# Tuning a nanobody against adenylyl-sulfate kinase

The starting design is a nanobody whose three binding loops, the CDRs, rest against helices and neighbouring loops of adenylyl-sulfate kinase. All structures and binding changes here are computed predictions, not laboratory observations.

Target: MKGATIWFTGLPCSGKTTVADKVYNILKERGYKVERLDGDIIRKSPISKDLGFSKEDRRKNLERVAFIAKLLSRNDVIVLATFVSPYNEIRRDIKEIIGPDRFHLVWTRCPVEVCIERDVKGMYKKALAGEIQNFTGIDDPFEEPTDPAADLILDTDKEDIDESVEKVLAYMKRRGLIE

Starting binder: QVQLQESGGGLVQAGGSLRLSCAASGSTLYDYAVGWYRQAPGKEREFVAGIVASTLTKYADSVKGRFTISRDNAKNTVYLQMNSLKPEDTAVYYCAVMKLSYSRPISFRAKNMDYWGQGTQVTVSS

A model of the two together, with the target as the first chain:
Amino acid sequence: MKGATIWFTGLPCSGKTTVADKVYNILKERGYKVERLDGDIIRKSPISKDLGFSKEDRRKNLERVAFIAKLLSRNDVIVLATFVSPYNEIRRDIKEIIGPDRFHLVWTRCPVEVCIERDVKGMYKKALAGEIQNFTGIDDPFEEPTDPAADLILDTDKEDIDESVEKVLAYMKRRGLIE
Amino acid sequence: QVQLQESGGGLVQAGGSLRLSCAASGSTLYDYAVGWYRQAPGKEREFVAGIVASTLTKYADSVKGRFTISRDNAKNTVYLQMNSLKPEDTAVYYCAVMKLSYSRPISFRAKNMDYWGQGTQVTVSS
Repeated sequence: MKGATIWFTGLPCSGKTTVADKVYNILKERGYKVERLDGDIIRKSPISKDLGFSKEDRRKNLERVAFIAKLLSRNDVIVLATFVSPYNEIRRDIKEIIGPDRFHLVWTRCPVEVCIERDVKGMYKKALAGEIQNFTGIDDPFEEPTDPAADLILDTDKEDIDESVEKVLAYMKRRGLIE
Repeated sequence: QVQLQESGGGLVQAGGSLRLSCAASGSTLYDYAVGWYRQAPGKEREFVAGIVASTLTKYADSVKGRFTISRDNAKNTVYLQMNSLKPEDTAVYYCAVMKLSYSRPISFRAKNMDYWGQGTQVTVSS
């Protein structure tokens, strides 16, 4: 079995965590070594609790996470990482840190208006009111993955959660990450 | 291209109410951030209220609690309900839209709006 990182990128509320959590549970039940790296959990941990939400601090956070994913992946762990990671430049840096042949980019592609409708926590509302700064989709852009291009695109506004999960599992099987 | 037509303006006494409509053709307004703006004589155009998606709204401080923005997707129309009108609310009211996309921050600054309506006059008499 070969370790790798499946890195989910997309707007807030685009389905990254929902898809990744279900994939995690399936792979765990099948006996794979899997780890979840989630933005909220990492931000509360000693890894990144010192960081704010400036563009520089968001970059530092993602670089720290990429290094953790590198160590896990080279030790035969499947890493499922869920981070907005909105810029091609930082995605390139993440890929180089982890290792190009162990890094797989999954884009949960969801129009911002649909993500806003899904915002049960009210994060988009807080960002529009100015209560949250540098919020991707309101006052910060999301760059479509082009370099690196997404290895898998999930149109989460057009497919249900089980379809998206099956696409991830099928991708991982095609790449020899799972049986 | 989206085309916008405002209606519902007119003359009203202070304390009265009006409902403005912004009807769109050529595209669905759901794909846009929609804003209402106003311009009084000799003043710069200013933001009044905005809506994104079904329920995400923003208001200028001067109109909070008095004005309500809403939408009817079936009619491809956005409304501005204006209550407790004051003489200071006298202006030409415009609706404007900004196309939503991944790469574009949502902004209600007038310079960021892609298309504008022709405007409708609201006059509040004392």

Numbering runs sequentially along each chain, not by an antibody scheme. CDR1 meets the target's acidic E113 and E117. CDR2 covers target I116, hydrogen-bonds to E117 and reaches L128. CDR3 settles its Y102 against target L11 and W107 and pairs with the target's backbone at I138 and F142. Each variant is made from the template, the best binder so far.

## 1. D31Y, S54Y and S103I

Binder D31 sits near the like-charged target E113, S54 hydrogen-bonds to target E117, and S103 grazes target P141 and F142. True or false: D31Y, S54Y and S103I together weaken binding?

True, predicted binding is far weaker, and no reliable pose emerges. Losing the serine's bonds to E117 is a plausible cause, but no mutation is isolated.

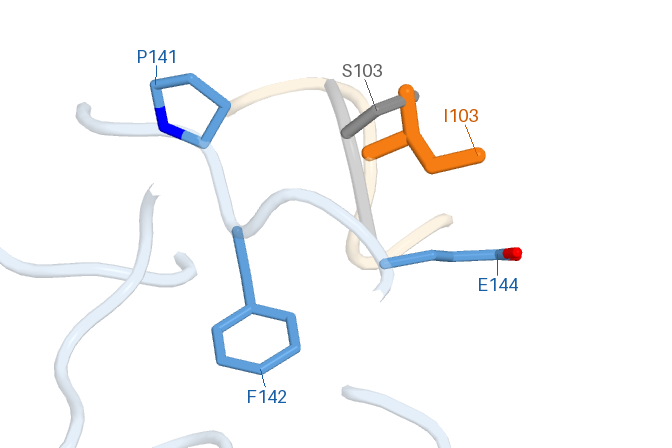
S103I near target P141, F142 and E144, with the old side chain gray, the new one orange and target residues blue. Only one of the repeated predictions is pictured each time, with dashes for its possible hydrogen bonds; the description keeps to bonds found in a majority of the models.

## 2. V52L, L56S and I106M

Binder V52 rests on target I116, L56 on target I116, Y124, K125 and L128, and I106 on target I138, with which it also shares a backbone hydrogen bond. Would V52L, L56S and I106M hurt how the binder sticks?

Yes, they are predicted to hurt badly. The binder cannot be placed with confidence, perhaps because several hydrophobic contacts are reshaped at once.

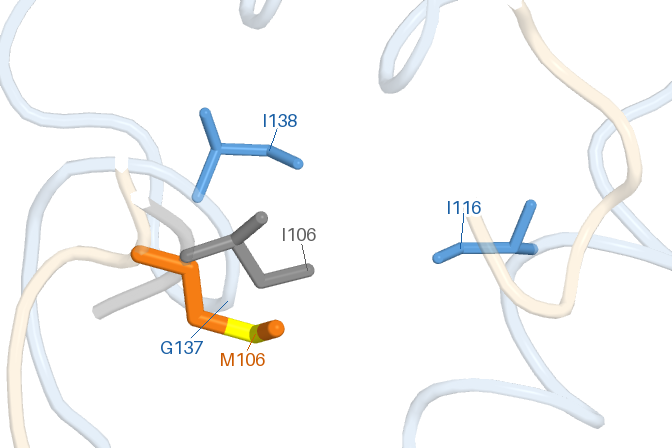
I106M, laid onto the template's pose, near target I116, G137 and I138.

## 3. S103G

Binder S103 only brushes target P141 and F142. If you order the S103G variant, should it bind better or worse than the template?

Better; predicted binding improves, and this becomes the template. G103 forms a backbone hydrogen bond with target F142, and binder Y102 gains a hydrogen bond to target W107. Glycine's flexibility probably lets the loop align with the target's backbone.

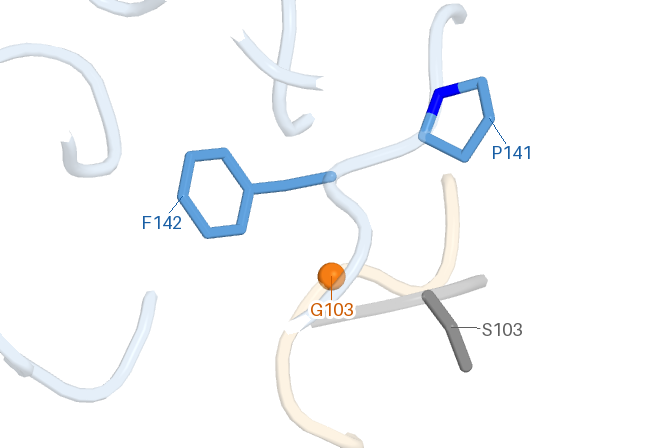
S103G beside target P141 and F142.

## 4. P105L

Binder P105 lies against target D139 and P141. Where does P105L land relative to the template?

Below it, in predicted binding. Leucine keeps those contacts and adds target D140, while binder L56 loses target Y124. Proline's rigid ring may hold CDR3 in a shape that matters more than extra reach.

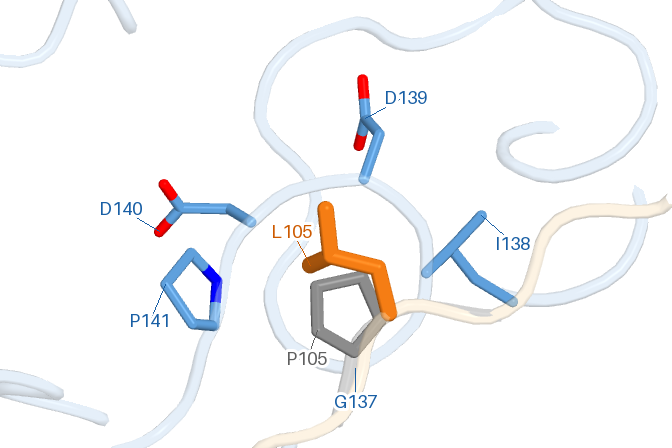
P105L along the target loop from G137 to P141.

## 5. L56F and F108L

Binder L56 nestles among target I116, Y124, K125 and L128, and binder F108 also leans on L128. True or false: L56F with F108L weakens binding?

True, modelled binding falls steeply, leaving no trustworthy pose. Both mutations alter the fit around target L128, where a bulkier residue 56 might crowd the surface and a shorter residue 108 might fall short.

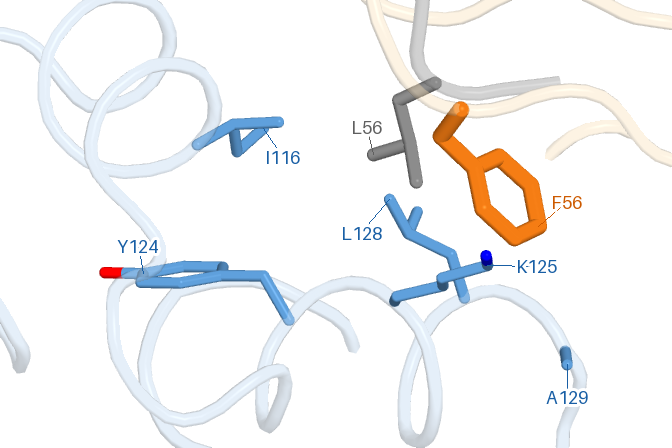
L56F near target I116, Y124, K125, L128 and A129.

## 6. D31R and T55V

Binder D31 faces the negative charge of target E113, while T55 has no lasting contact. Would D31R with T55V hurt binding?

No, the prediction shows no real effect, and the template stays. V55 now meets target I116, but R31 finds no stable partner. Removing a repulsion and adding a hydrophobic contact both look helpful, so the contacts do not explain the flat result.

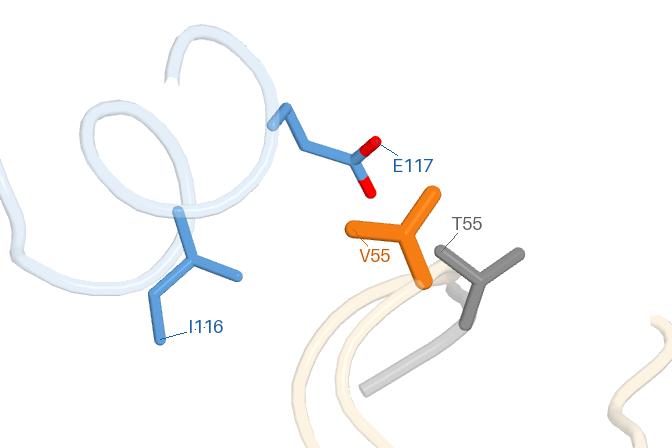
T55V beside target I116 and E117.

## 7. L56G and R104Q

Binder L56 contacts target I116, Y124, K125 and L128, while R104 skims target G137. Before ordering L56G with R104Q, should you expect better or worse binding?

Better; computed binding improves, and both mutations join the template. G56 only grazes target I116 and L128, and Q104 still skims G137. Binder L100, Y102 and I106 also lose packing against target V112, C110 and I138, respectively. These losses do not explain a gain. Glycine might relieve strain, or shedding arginine's charge might help, but neither is tested alone.

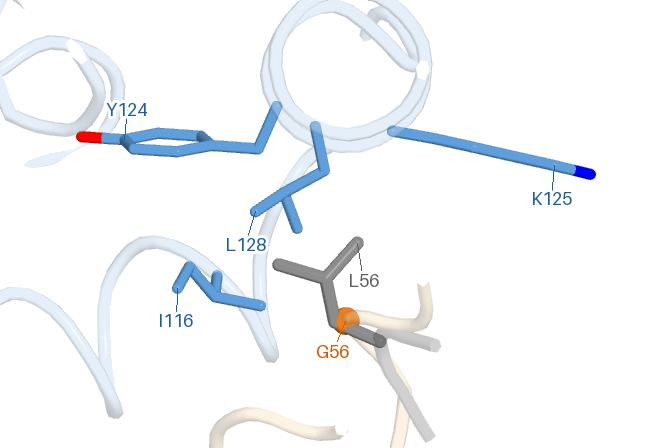
L56G near target I116, Y124, K125 and L128.

## 8. K58M

Binder K58 rests against target L128. Where does K58M stand relative to the template?

Below it; predicted binding drops. Methionine keeps the L128 contact, so packing offers no explanation. Lysine's charge or its preference for water may matter here.

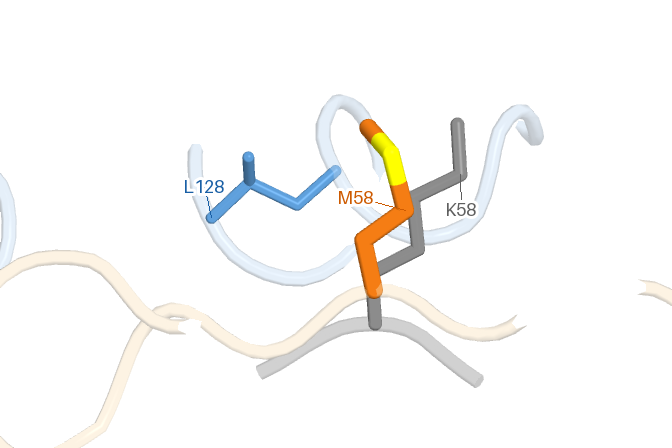
K58M beside target L128.

## 9. V52I

Binder V52 sits on target I116. True or false: V52I weakens binding?

False; modelled binding barely shifts, and the template keeps valine. Isoleucine meets the same target residue, suggesting that its extra carbon fits but adds little.

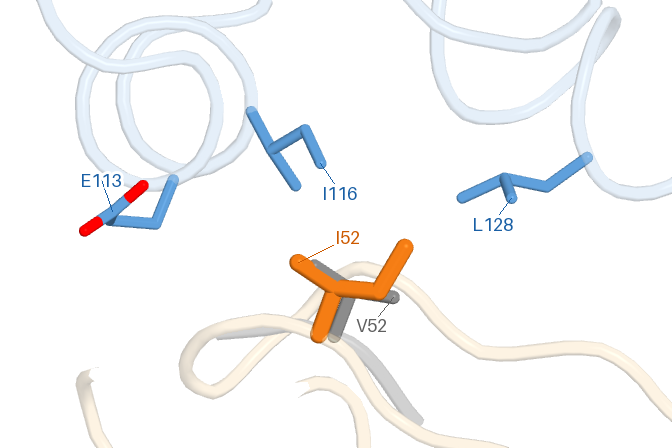
V52I near target E113, I116 and L128.

## 10. A110P

Binder A110, in CDR3, makes no consistent contact with the target. Would A110P hurt how the binder sticks?

No, little effect is expected, and the template is unchanged. Proline also stays clear of the target, and the loop apparently tolerates its stiffness.

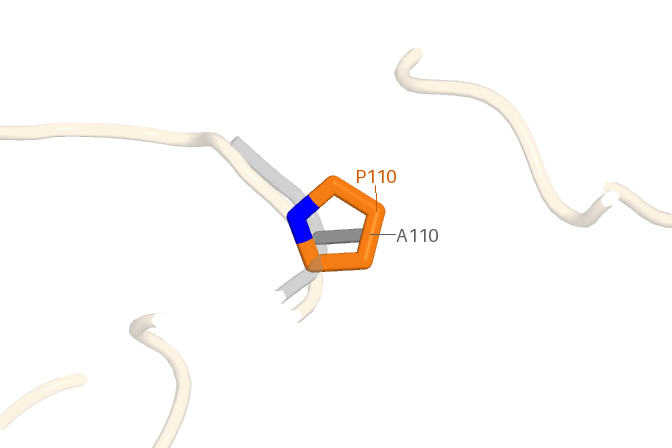
A110P, with no target residue close enough to draw.

## 11. F108L

In the current template, binder F108 lightly touches target L128. If you order F108L, should it bind better or worse?

Worse; predicted binding drops. Leucine keeps no regular contact with the target. The aromatic ring may supply useful reach or support CDR3's shape, and its loss may have contributed to the fall in variant 5.

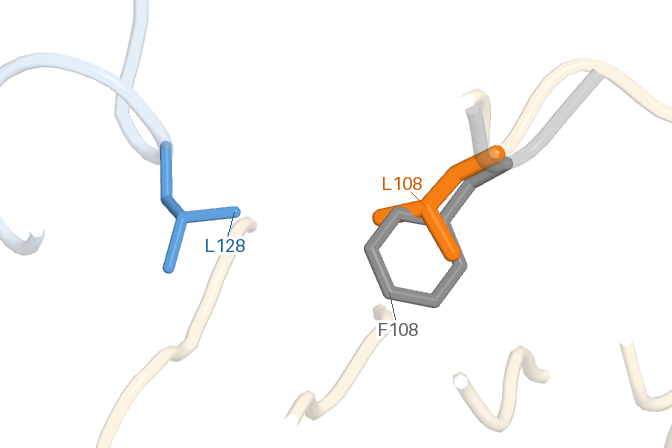
F108L near target L128.

## 12. V52W and G103M

Binder V52 contacts target I116, and G103 bonds to the backbone of target F142. Where does V52W with G103M land relative to the template?

Far below it in predicted binding, with no dependable pose. Tryptophan may be too large beside I116, or methionine may undo the backbone fit that glycine allows. This variant cannot separate the two.

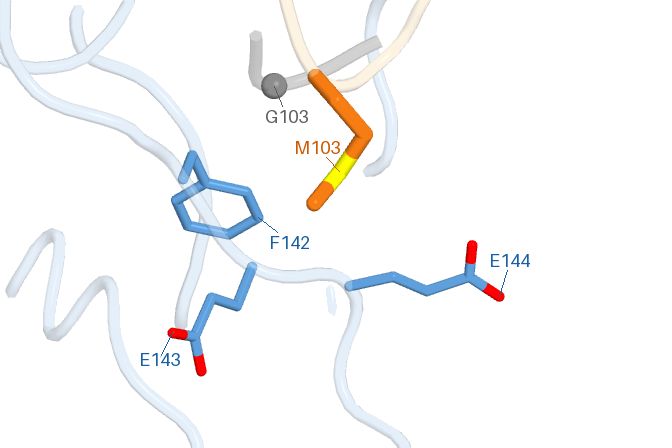
G103M near target F142, E143 and E144.

## 13. Y30L, D31R and T55V

Binder Y30 lies against target E113, D31 puts a like charge near it, and T55 now brushes target I116 and E117. True or false: Y30L, D31R and T55V together weaken binding?

False, predicted binding strengthens, and all three enter the template. L30 only grazes target E113, R31 lies along that glutamate and forms a salt bridge with it, and V55 meets target I116.

D31R and T55V make little difference in variant 6, so the smaller residue 30 may give arginine access to E113. However, the template has also gained L56G and R104Q since then, so Y30L cannot take sole credit.

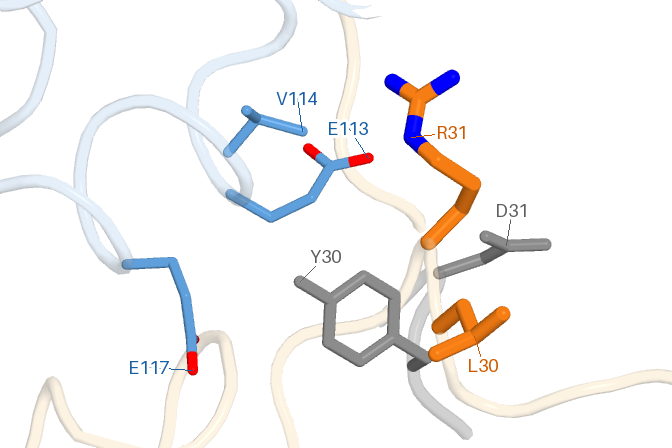
D31R and Y30L near target E113, V114 and E117.

## 14. L30N and K58F

Binder L30 and K58 make only glancing contact with target E113 and L128, respectively. Would L30N with K58F hurt binding?

Yes, a large loss is predicted, and the pose becomes uncertain. As in variant 8, a hydrophobic residue replaces the lysine, which may be part of the cost. A polar asparagine could also unsettle CDR1.

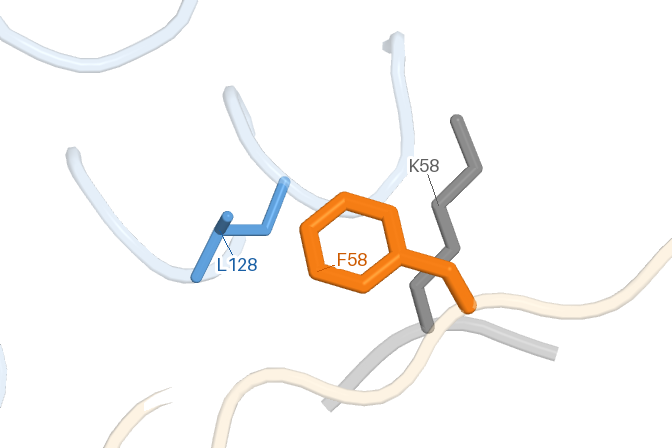
K58F near target L128.

## 15. A53R and K58E

Binder A53 fits against target E113 and I116, while K58 skims target L128. Before ordering A53R with K58E, should you expect better or worse binding?

Much worse; computed binding drops sharply, with no convincing pose. Arginine may not fit alanine's space, and glutamate reverses the charge at position 58. Either or both could be responsible.

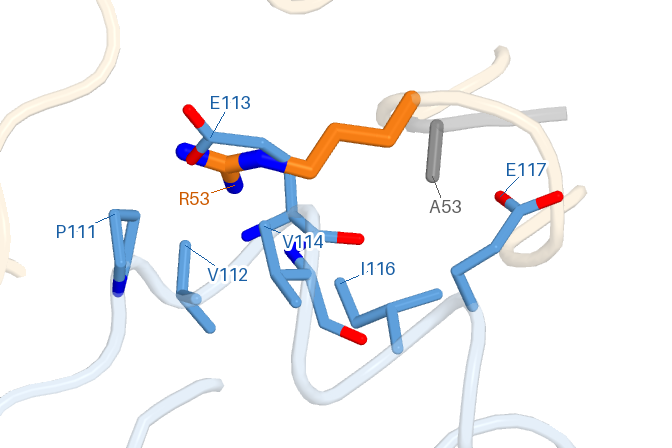
A53R, laid onto the template's pose, near target P111, V112, E113, V114, I116 and E117.

## What this target wants from a binder

The best design is variant 13, which carries Y30L, D31R, T55V, L56G, S103G and R104Q. It is predicted to bind far better than the start, with a confidently modelled interface.

Final binder: QVQLQESGGGLVQAGGSLRLSCAASGSTLLRYAVGWYRQAPGKEREFVAGIVASVGTKYADSVKGRFTISRDNAKNTVYLQMNSLKPEDTAVYYCAVMKLSYGQPISFRAKNMDYWGQGTQVTVSS

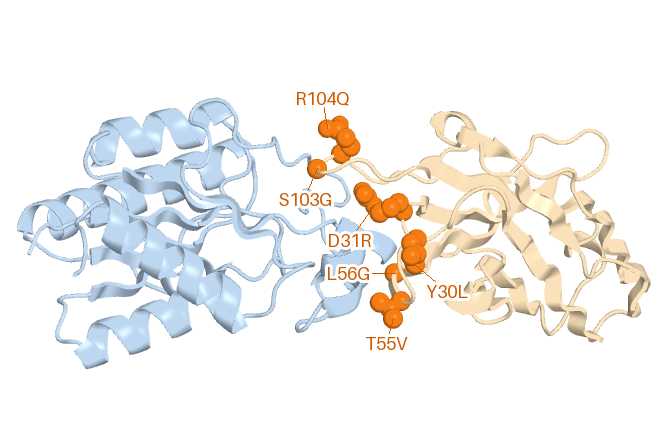
The final complex, with the target pale blue, the binder pale orange and side chains that differ from the start as orange spheres.

Along the target helix bearing E113, I116 and E117, the predictions favor polar partners for the glutamates and compact hydrophobic groups for the isoleucine. Binder R31, with leucine beside it, pairs with target E113, and S54 hydrogen-bonds to target E117. Binder V52, A53 and V55 cover target I116, and isoleucine is tolerated at 52.

Along the target loop from I138 to F142, they favor backbone pairing through binder G103 and I106, with a rigid P105 between them. The hydrophobic side chain of I106 meets target V112, and binder L100 rests on target E113. Binder Y102 offers an aromatic ring to target L11, W107, F142 and E144, plus a hydrogen bond to W107.

The predictions also favor keeping binder K58 and F108 despite their light contacts. They disfavor K58M, P105L and F108L individually. Bulky replacements at binder positions 52, 53, 54, 56 and 103 also look risky, although that evidence comes only from combined mutations.